Minibinder design notes: AP2 domain-containing protein (Bacillus cereus group)

The target is an AP2 domain-containing protein from the Bacillus cereus group, and the binder is an 82-residue minibinder.

Target sequence: MNASKIKTEVTSKYKGVYFNKRNGKFSAYIQKNRRRLFLGNYEKEEDAAYYYNEREKELHGEFAVLNVLPEDYEPTVPFAPNMIIEQYSKYRGVTYSKRDKRYIAAIHNKGKRFHIGSFMTDRIAAEMYNVAAIEIHKENAILNVFYD

Starting binder sequence: MSKEKDLYINLGKGGIKVKLTKSELKIEKEGKEPYKVNLAKLKKMDEKEMEKVIDKFAGDNENQRFGLKIILKYLIMVVKAQ

Structure prediction before any mutation:
Amino acid sequence: MNASKIKTEVTSKYKGVYFNKRNGKFSAYIQKNRRRLFLGNYEKEEDAAYYYNEREKELHGEFAVLNVLPEDYEPTVPFAPNMIIEQYSKYRGVTYSKRDKRYIAAIHNKGKRFHIGSFMTDRIAAEMYNVAAIEIHKENAILNVFYD
Amino acid sequence: MSKEKDLYINLGKGGIKVKLTKSELKIEKEGKEPYKVNLAKLKKMDEKEMEKVIDKFAGDNENQRFGLKIILKYLIMVVKAQ
């Protein structure tokens, strides 16, 4: 007996929330700079949306676009602490190494990833990325922007 | 830059370490003599001297050559802006 597959592309009404047919729960994900970060599985759709909002605020500050939840909504379960992505950085080409406690700058060129180095701050790593981008792409470089 | 923080940079797996202080640039790698210049000489570093440094520490390693080139260009820019 072959049951027809349930389509899993039906998303929640909430940004970053998806139904996970394997466990029957709602998965939360967030994207920044072409990274998709897993934020956990939740029984309740609104809990997934709540934790998406919290992470969105952390990542984008005043530019965050949040799901609309009831005023003072409180989640019914705690956040899964091991799902916080600490290797994430707000800059293009920059990731964080928790093991080394340093920010890594890298750039792609002709399908290959070139490691530039590791740095104490994400700002310096982002500046290094910009130098590399200009070296490779010249006037077509896409750069990190700083508001000082 | 308004602060004279030391910059401490590691280049991947090759063991090349770059440090910029208020007084000097230092580049070191296990088994190699350190390269050290004061900031005045760093400001005047041309591409020929840059290539000599890259050859010494990175050799034929494409990734290390690129990384060290980018780092040196950045540090020269930083020092010249002061």

Structures and binding effects alike were computed from models, and none of them has been tested at the bench.

The first variant carried two mutations, N to L at position 10 and K to F at position 73. Together they were predicted to be harmless, with no real gain or loss, so the template stayed as it was. In the template, N10 in the binder's first strand shared a backbone-to-backbone hydrogen bond with target S118, and K73 in its third helix formed a salt bridge with target E135. L10 kept only a slight contact with S118, while F73 packed against E135 instead of pairing with its charge. Binder I71 also gained packing on target F119. The new nonpolar contacts may have offset the lost polar ones.

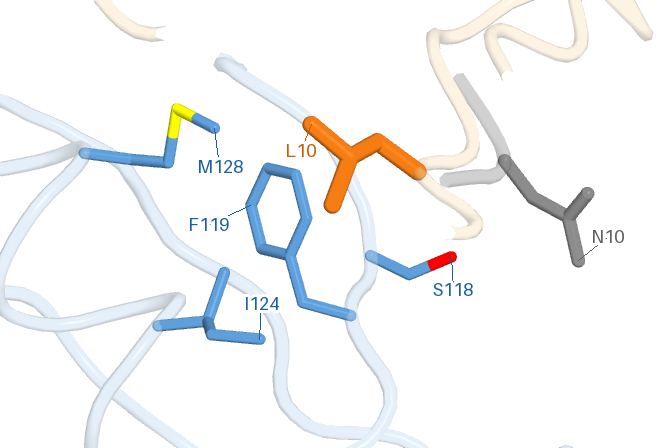
N to L at position 10, with the old binder laid onto the new pose: old side chain gray, new one orange, and target residues S118, F119, I124 and M128 blue. Throughout, dashed lines are the polar contacts of just the one model drawn; the text goes by what most predictions agree on, which may be fewer bonds.

The next variant combined N to Y at position 10 with L to I at position 11. It was predicted to bind better than the template, and both mutations were carried forward. Y10 kept the backbone hydrogen bond with target S118 and added packing on target R102. An aromatic ring can pack well against arginine's long, charged side chain, which may account for some of the gain. Position 11, in the loop after the strand, touched the target only lightly before and after, near I116. The two mutations were not separated, so neither can be given the credit alone.

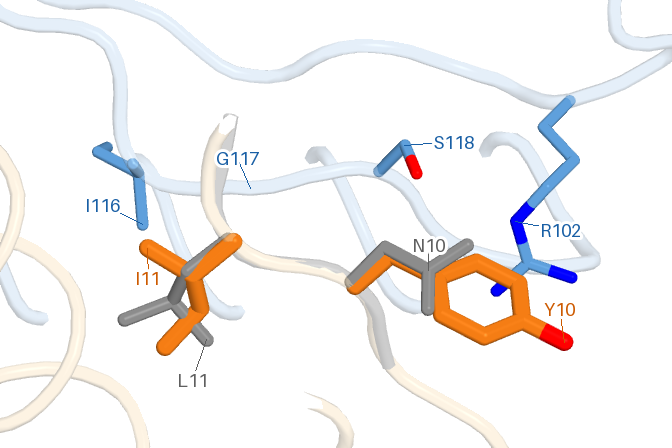
N to Y at position 10 and L to I at position 11, with target residues R102, I116, G117 and S118.

Three mutations were then combined: D to P at position 6, I to P at position 70 and M to Q at position 77. The modelled interaction became much weaker, the binder no longer had a reliable placement on the target, and the template was kept. Before the change, I70 in the third helix packed on target I116, M128, V131, A132 and E135, whereas D6 and M77 made only light contacts. Proline lacks the backbone hydrogen that helices use, so I70P may well have disturbed the helix, but this variant cannot show which mutation did the damage.

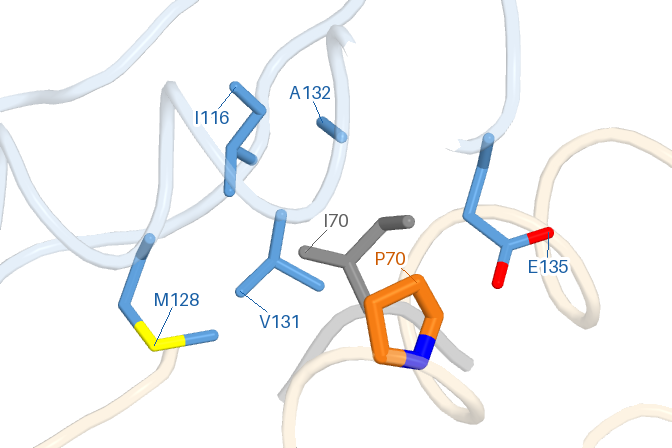
I to P at position 70, with target residues I116, M128, V131, A132 and E135.

Another triple variant carried L to V at position 7, E to D at position 62 and Y to L at position 74. It was predicted to bind far worse, again without a dependable pose, and the template did not change. In the template, E62 made a salt bridge with target K112 and packed on F114. Y74 made a hydrogen bond to target E127 and packed on E127, M128 and V131, while L7 lay lightly against I124. Leucine cannot make a side-chain hydrogen bond to E127, which may have contributed, but the three effects cannot be told apart here.

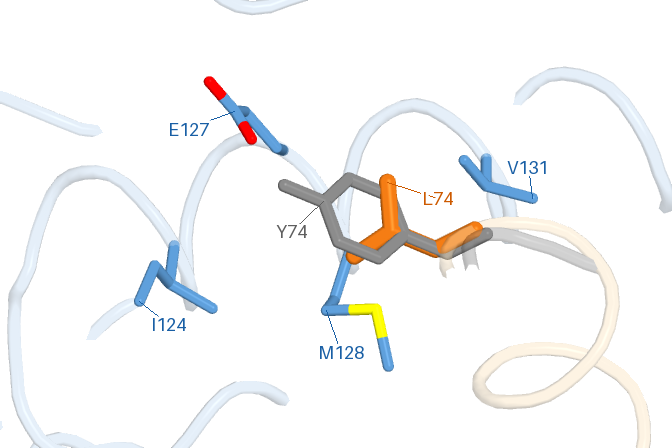
Y to L at position 74, with target residues I124, E127, M128 and V131.

M to Q at position 77 was next modelled on its own. It was expected to leave affinity about where it was, and the template kept M77. Near the end of the third helix, both side chains only grazed target V131. With so little contact to lose, swapping a nonpolar side chain for a polar one probably mattered little. The result also suggests that M77Q by itself does not explain the collapse of the earlier triple variant.

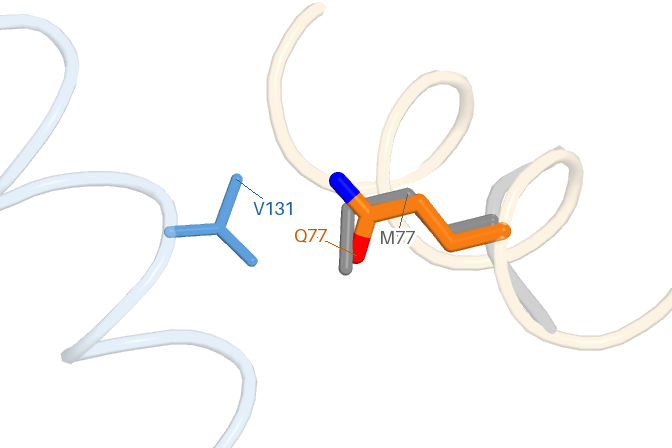
M to Q at position 77, with target residue V131.

The following variant had a single mutation, I to L at position 70. It was predicted to be very harmful, and the template kept its isoleucine. I70 had packed on five target residues: I116 on a strand, and M128, V131, A132 and E135 on a helix. With L70 the model gave no trustworthy pose, so there are no new contacts to compare. Leucine is just as nonpolar and about the same size, so the likely inference is that side-chain shape matters here, not greasiness alone.

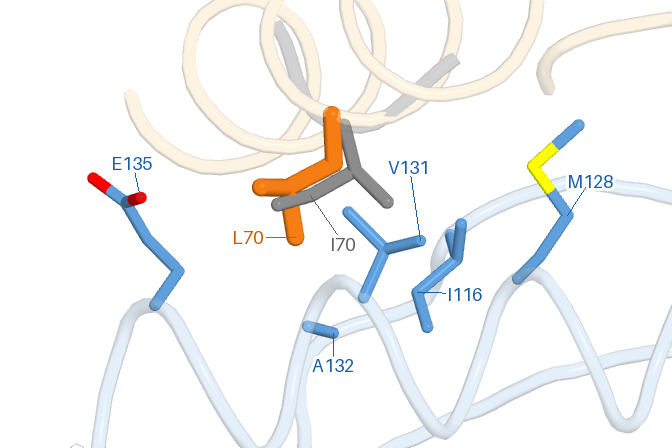
I to L at position 70, with the variant laid onto the earlier design's pose and target residues I116, M128, V131, A132 and E135.

K to M at position 73 came next. This mutation was predicted to be harmless, and the template was left alone. The salt bridge between K73 and target E135 disappeared, but M73 packed on both V131 and E135, and binder F66 gained packing on target I116. Methionine is long and nonpolar, so its packing may have made up for the missing charge pair.

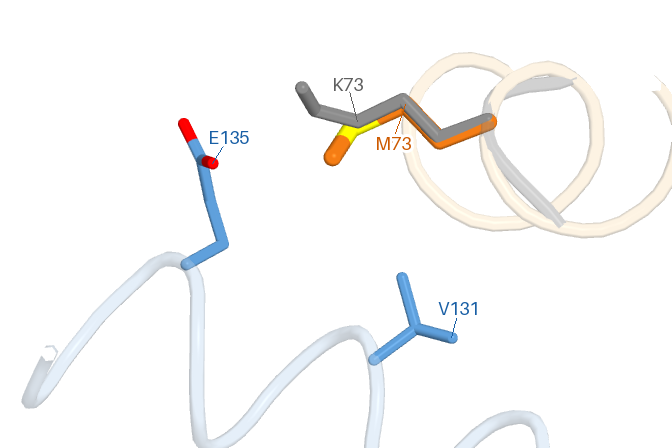
K to M at position 73, with target residues V131 and E135.

Y to V at position 74 was then tried alone. It was expected to reduce affinity severely, and the template retained Y74. The tyrosine had joined a hydrogen bond to target E127 with packing on E127, M128 and V131. With valine, the modelled complex lost its reliable placement. Valine is much smaller and has no polar group to offer E127, a plausible reason for the loss.

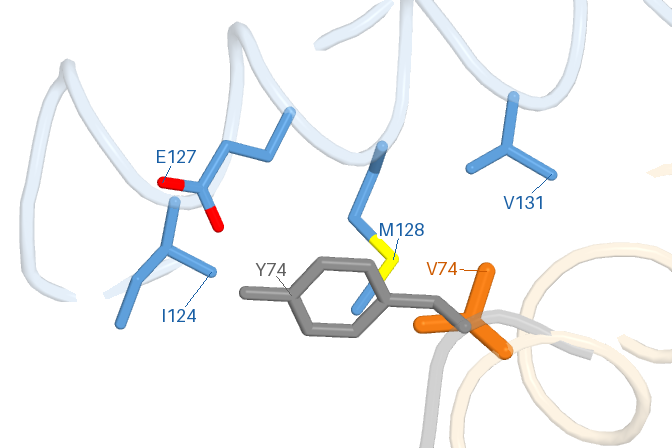
Y to V at position 74, with target residues I124, E127, M128 and V131.

The same position was revisited with Y to R at position 74. The modelled interaction was essentially as strong as before, and the template stayed unchanged. R74 still packed on target E127, M128 and V131, and a salt bridge with E127 took the place of tyrosine's hydrogen bond. Arginine is long and positively charged, so it can probably both cover this surface and satisfy the acid.

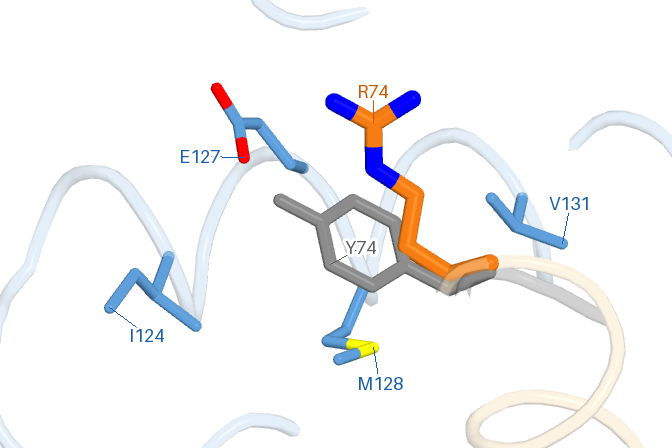
Y to R at position 74, with target residues I124, E127, M128 and V131.

I to M at position 70 was another single mutation. It was predicted to bind worse, though less drastically than the leucine version, and I70 was kept. M70 still packed on target V131, A132 and E135 but no longer on I116 or M128. Methionine's longer, unbranched side chain seems a poorer match for this spot than isoleucine's compact, branched one.

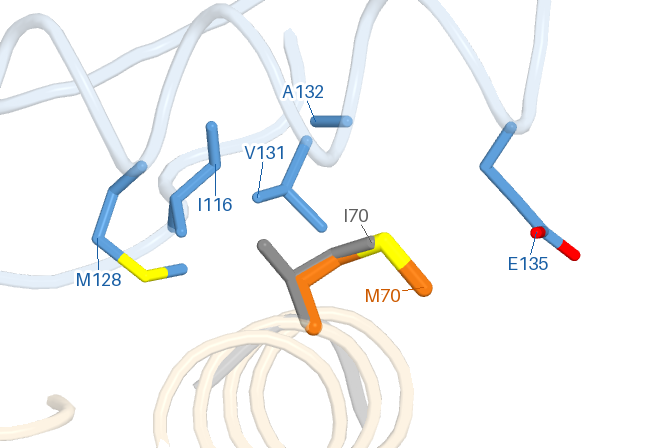
I to M at position 70, with target residues I116, M128, V131, A132 and E135.

The next mutation was G to A at position 67, also in the third helix. It was predicted to be helpful, and A67 joined the template. Glycine had made only slight contact with target H115 and I116, while alanine packed on I116. The added methyl group is small and nonpolar, which suits an isoleucine neighbor. Alanine also generally favors helices more than glycine does, so some of the gain may come from the binder itself.

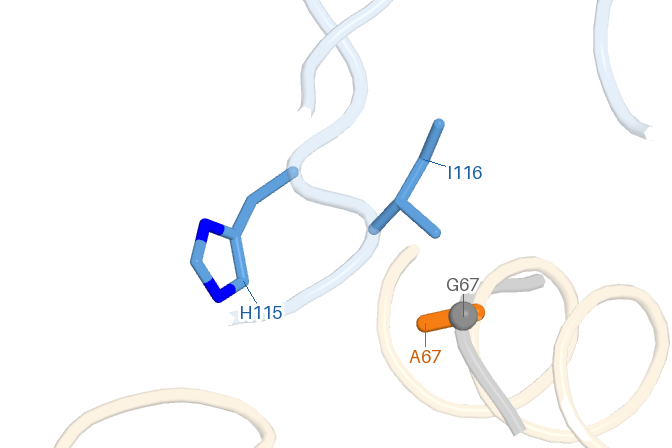
G to A at position 67, with target residues H115 and I116.

Three mutations in the binder's second strand followed: K to E at position 17, L to F at position 20 and T to N at position 21. The combination was expected to enhance affinity, and all three were carried forward. None of these positions made a steady contact with the target before or after, and binder I70 even lost its packing on target M128. The contacts therefore do not explain the gain, and the three mutations cannot be ranked against each other.

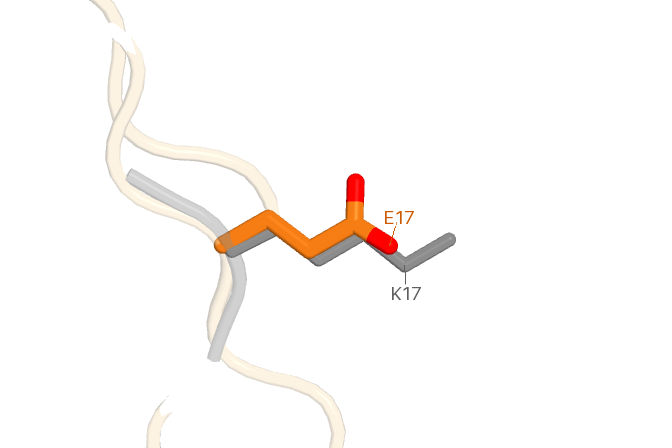
K to E at position 17, where no target residue is close enough to be drawn.

K to L at position 13, in the loop after the first strand, was then modelled. It was predicted to bind far worse, and K13 stayed. The lysine had no steady target contact, while L13 lightly touched H115 and I116. Around it, L7 lost its packing on target I124 and Y8 its backbone hydrogen bond to R102. I9 moved from F119 to I124, I11 began packing on F119, and G12 gained a backbone-to-backbone hydrogen bond with S118. The first strand thus appears to have settled differently on the target, though the contacts do not show why that should cost so much.

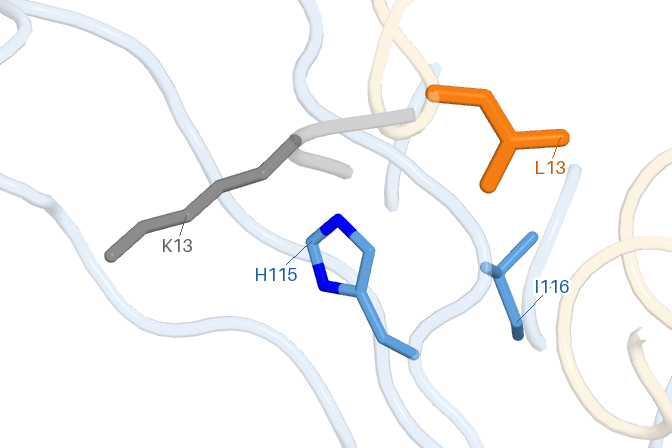
K to L at position 13, with the old binder laid onto the new pose and target residues H115 and I116.

Position 70 was changed again, this time from I to D. The modelled interaction became far weaker, with no reliable pose, and the template held on to I70. In the current template that residue packed on target I116, V131, A132 and E135. Aspartate would put a negative charge among nonpolar residues and near the like-charged E135, a likely source of the penalty.

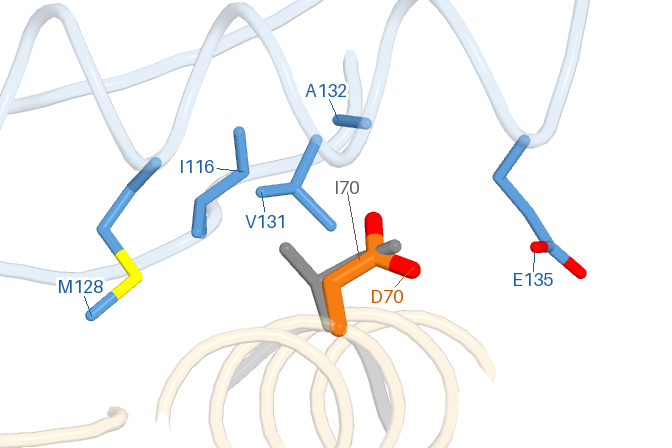
I to D at position 70, with the variant laid onto the earlier design's pose and target residues I116, M128, V131, A132 and E135.

E to S at position 49, in the second helix, was modelled next. It was predicted to be neutral, and the template kept E49. Neither side chain had a steady contact with the target, which fits the lack of any clear effect.

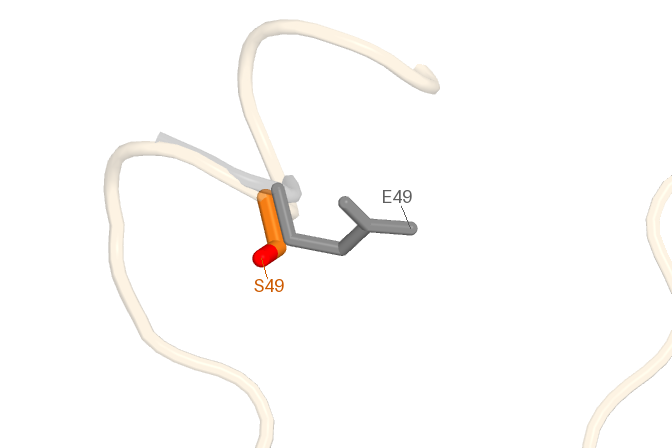
E to S at position 49, where no target residue is close enough to be drawn.

A to M at position 67 tested a larger side chain at a position already changed once. It was expected to reduce affinity sharply, so A67 remained. M67 packed on both target H115 and I116, more than alanine had reached. Yet the backbone hydrogen bonds of Y8 to R102, Y10 to S118 and G12 to H115 were all lost. Methionine is probably too bulky here, gaining local packing at the expense of the first strand's hold.

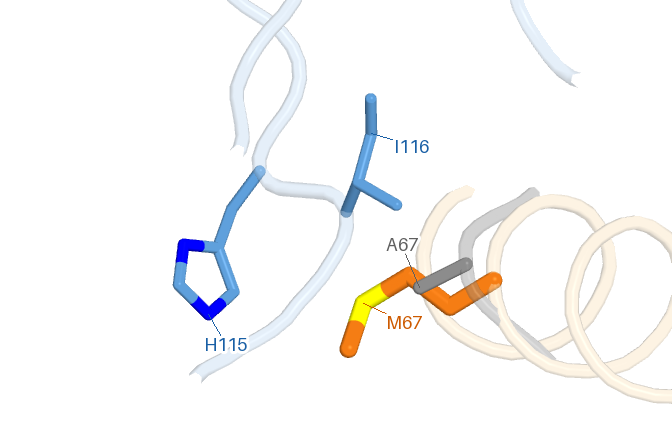
A to M at position 67, with target residues H115 and I116.

Y to E at position 8 and F to I at position 66 were tried together. The pair was predicted to be very harmful, leaving no dependable pose, and neither mutation was kept. Y8 had made a hydrogen bond to target R102 through its backbone, and F66 had packed on I107, F114, A132 and I136. Isoleucine is smaller and not aromatic, so it may fill that nonpolar area less well, but the share of each mutation is unknown.

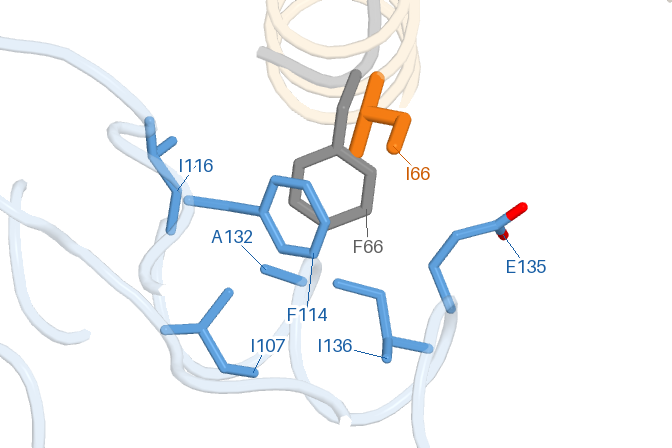
F to I at position 66, with target residues I107, F114, I116, A132, E135 and I136.

The overall best design was therefore the template carrying N10Y, L11I, K17E, L20F, T21N and G67A. It was predicted to bind far better than the starting design, with a confidently modelled interface.

Final binder sequence: MSKEKDLYIYIGKGGIEVKFNKSELKIEKEGKEPYKVNLAKLKKMDEKEMEKVIDKFAGDNENQRFALKIILKYLIMVVKAQ

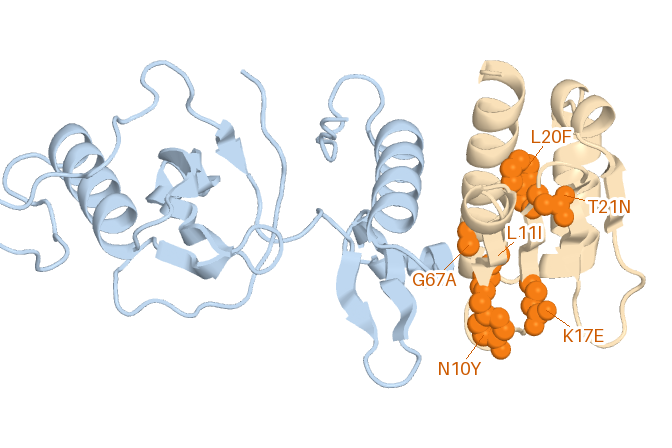
The whole final complex, with the target pale blue, the binder pale orange, and the side chains that differ from the start shown as orange spheres.

Taken together, the predictions favor a binder that lays a helix against the target's nonpolar surface and holds the neighboring strand with backbone hydrogen bonds. Position 70 most clearly wants isoleucine: leucine, methionine and aspartate were each predicted to be worse there, and proline failed in a combination. Position 67 wants something small, with alanine favored over both glycine and methionine. Position 74 needs a long side chain that can both pack and make a polar contact with target E127. Tyrosine and arginine both served, valine did not, and leucine appeared only in a failed combination.

At position 66, an aromatic phenylalanine suits target I107, F114, A132 and I136, although its replacement was tested only alongside Y8E. Tyrosine at position 10 looks useful beside target R102, with the same caution about its partner mutation. Backbone hydrogen bonds from positions 8, 10 and 12 seem worth protecting, and leucine at position 13 is best avoided. Position 73 is more forgiving, since its salt bridge with target E135 could give way to nonpolar packing, and positions 49 and 77 tolerated the single changes tried. The second-strand mutations are worth keeping as a set, though their benefit remains unexplained.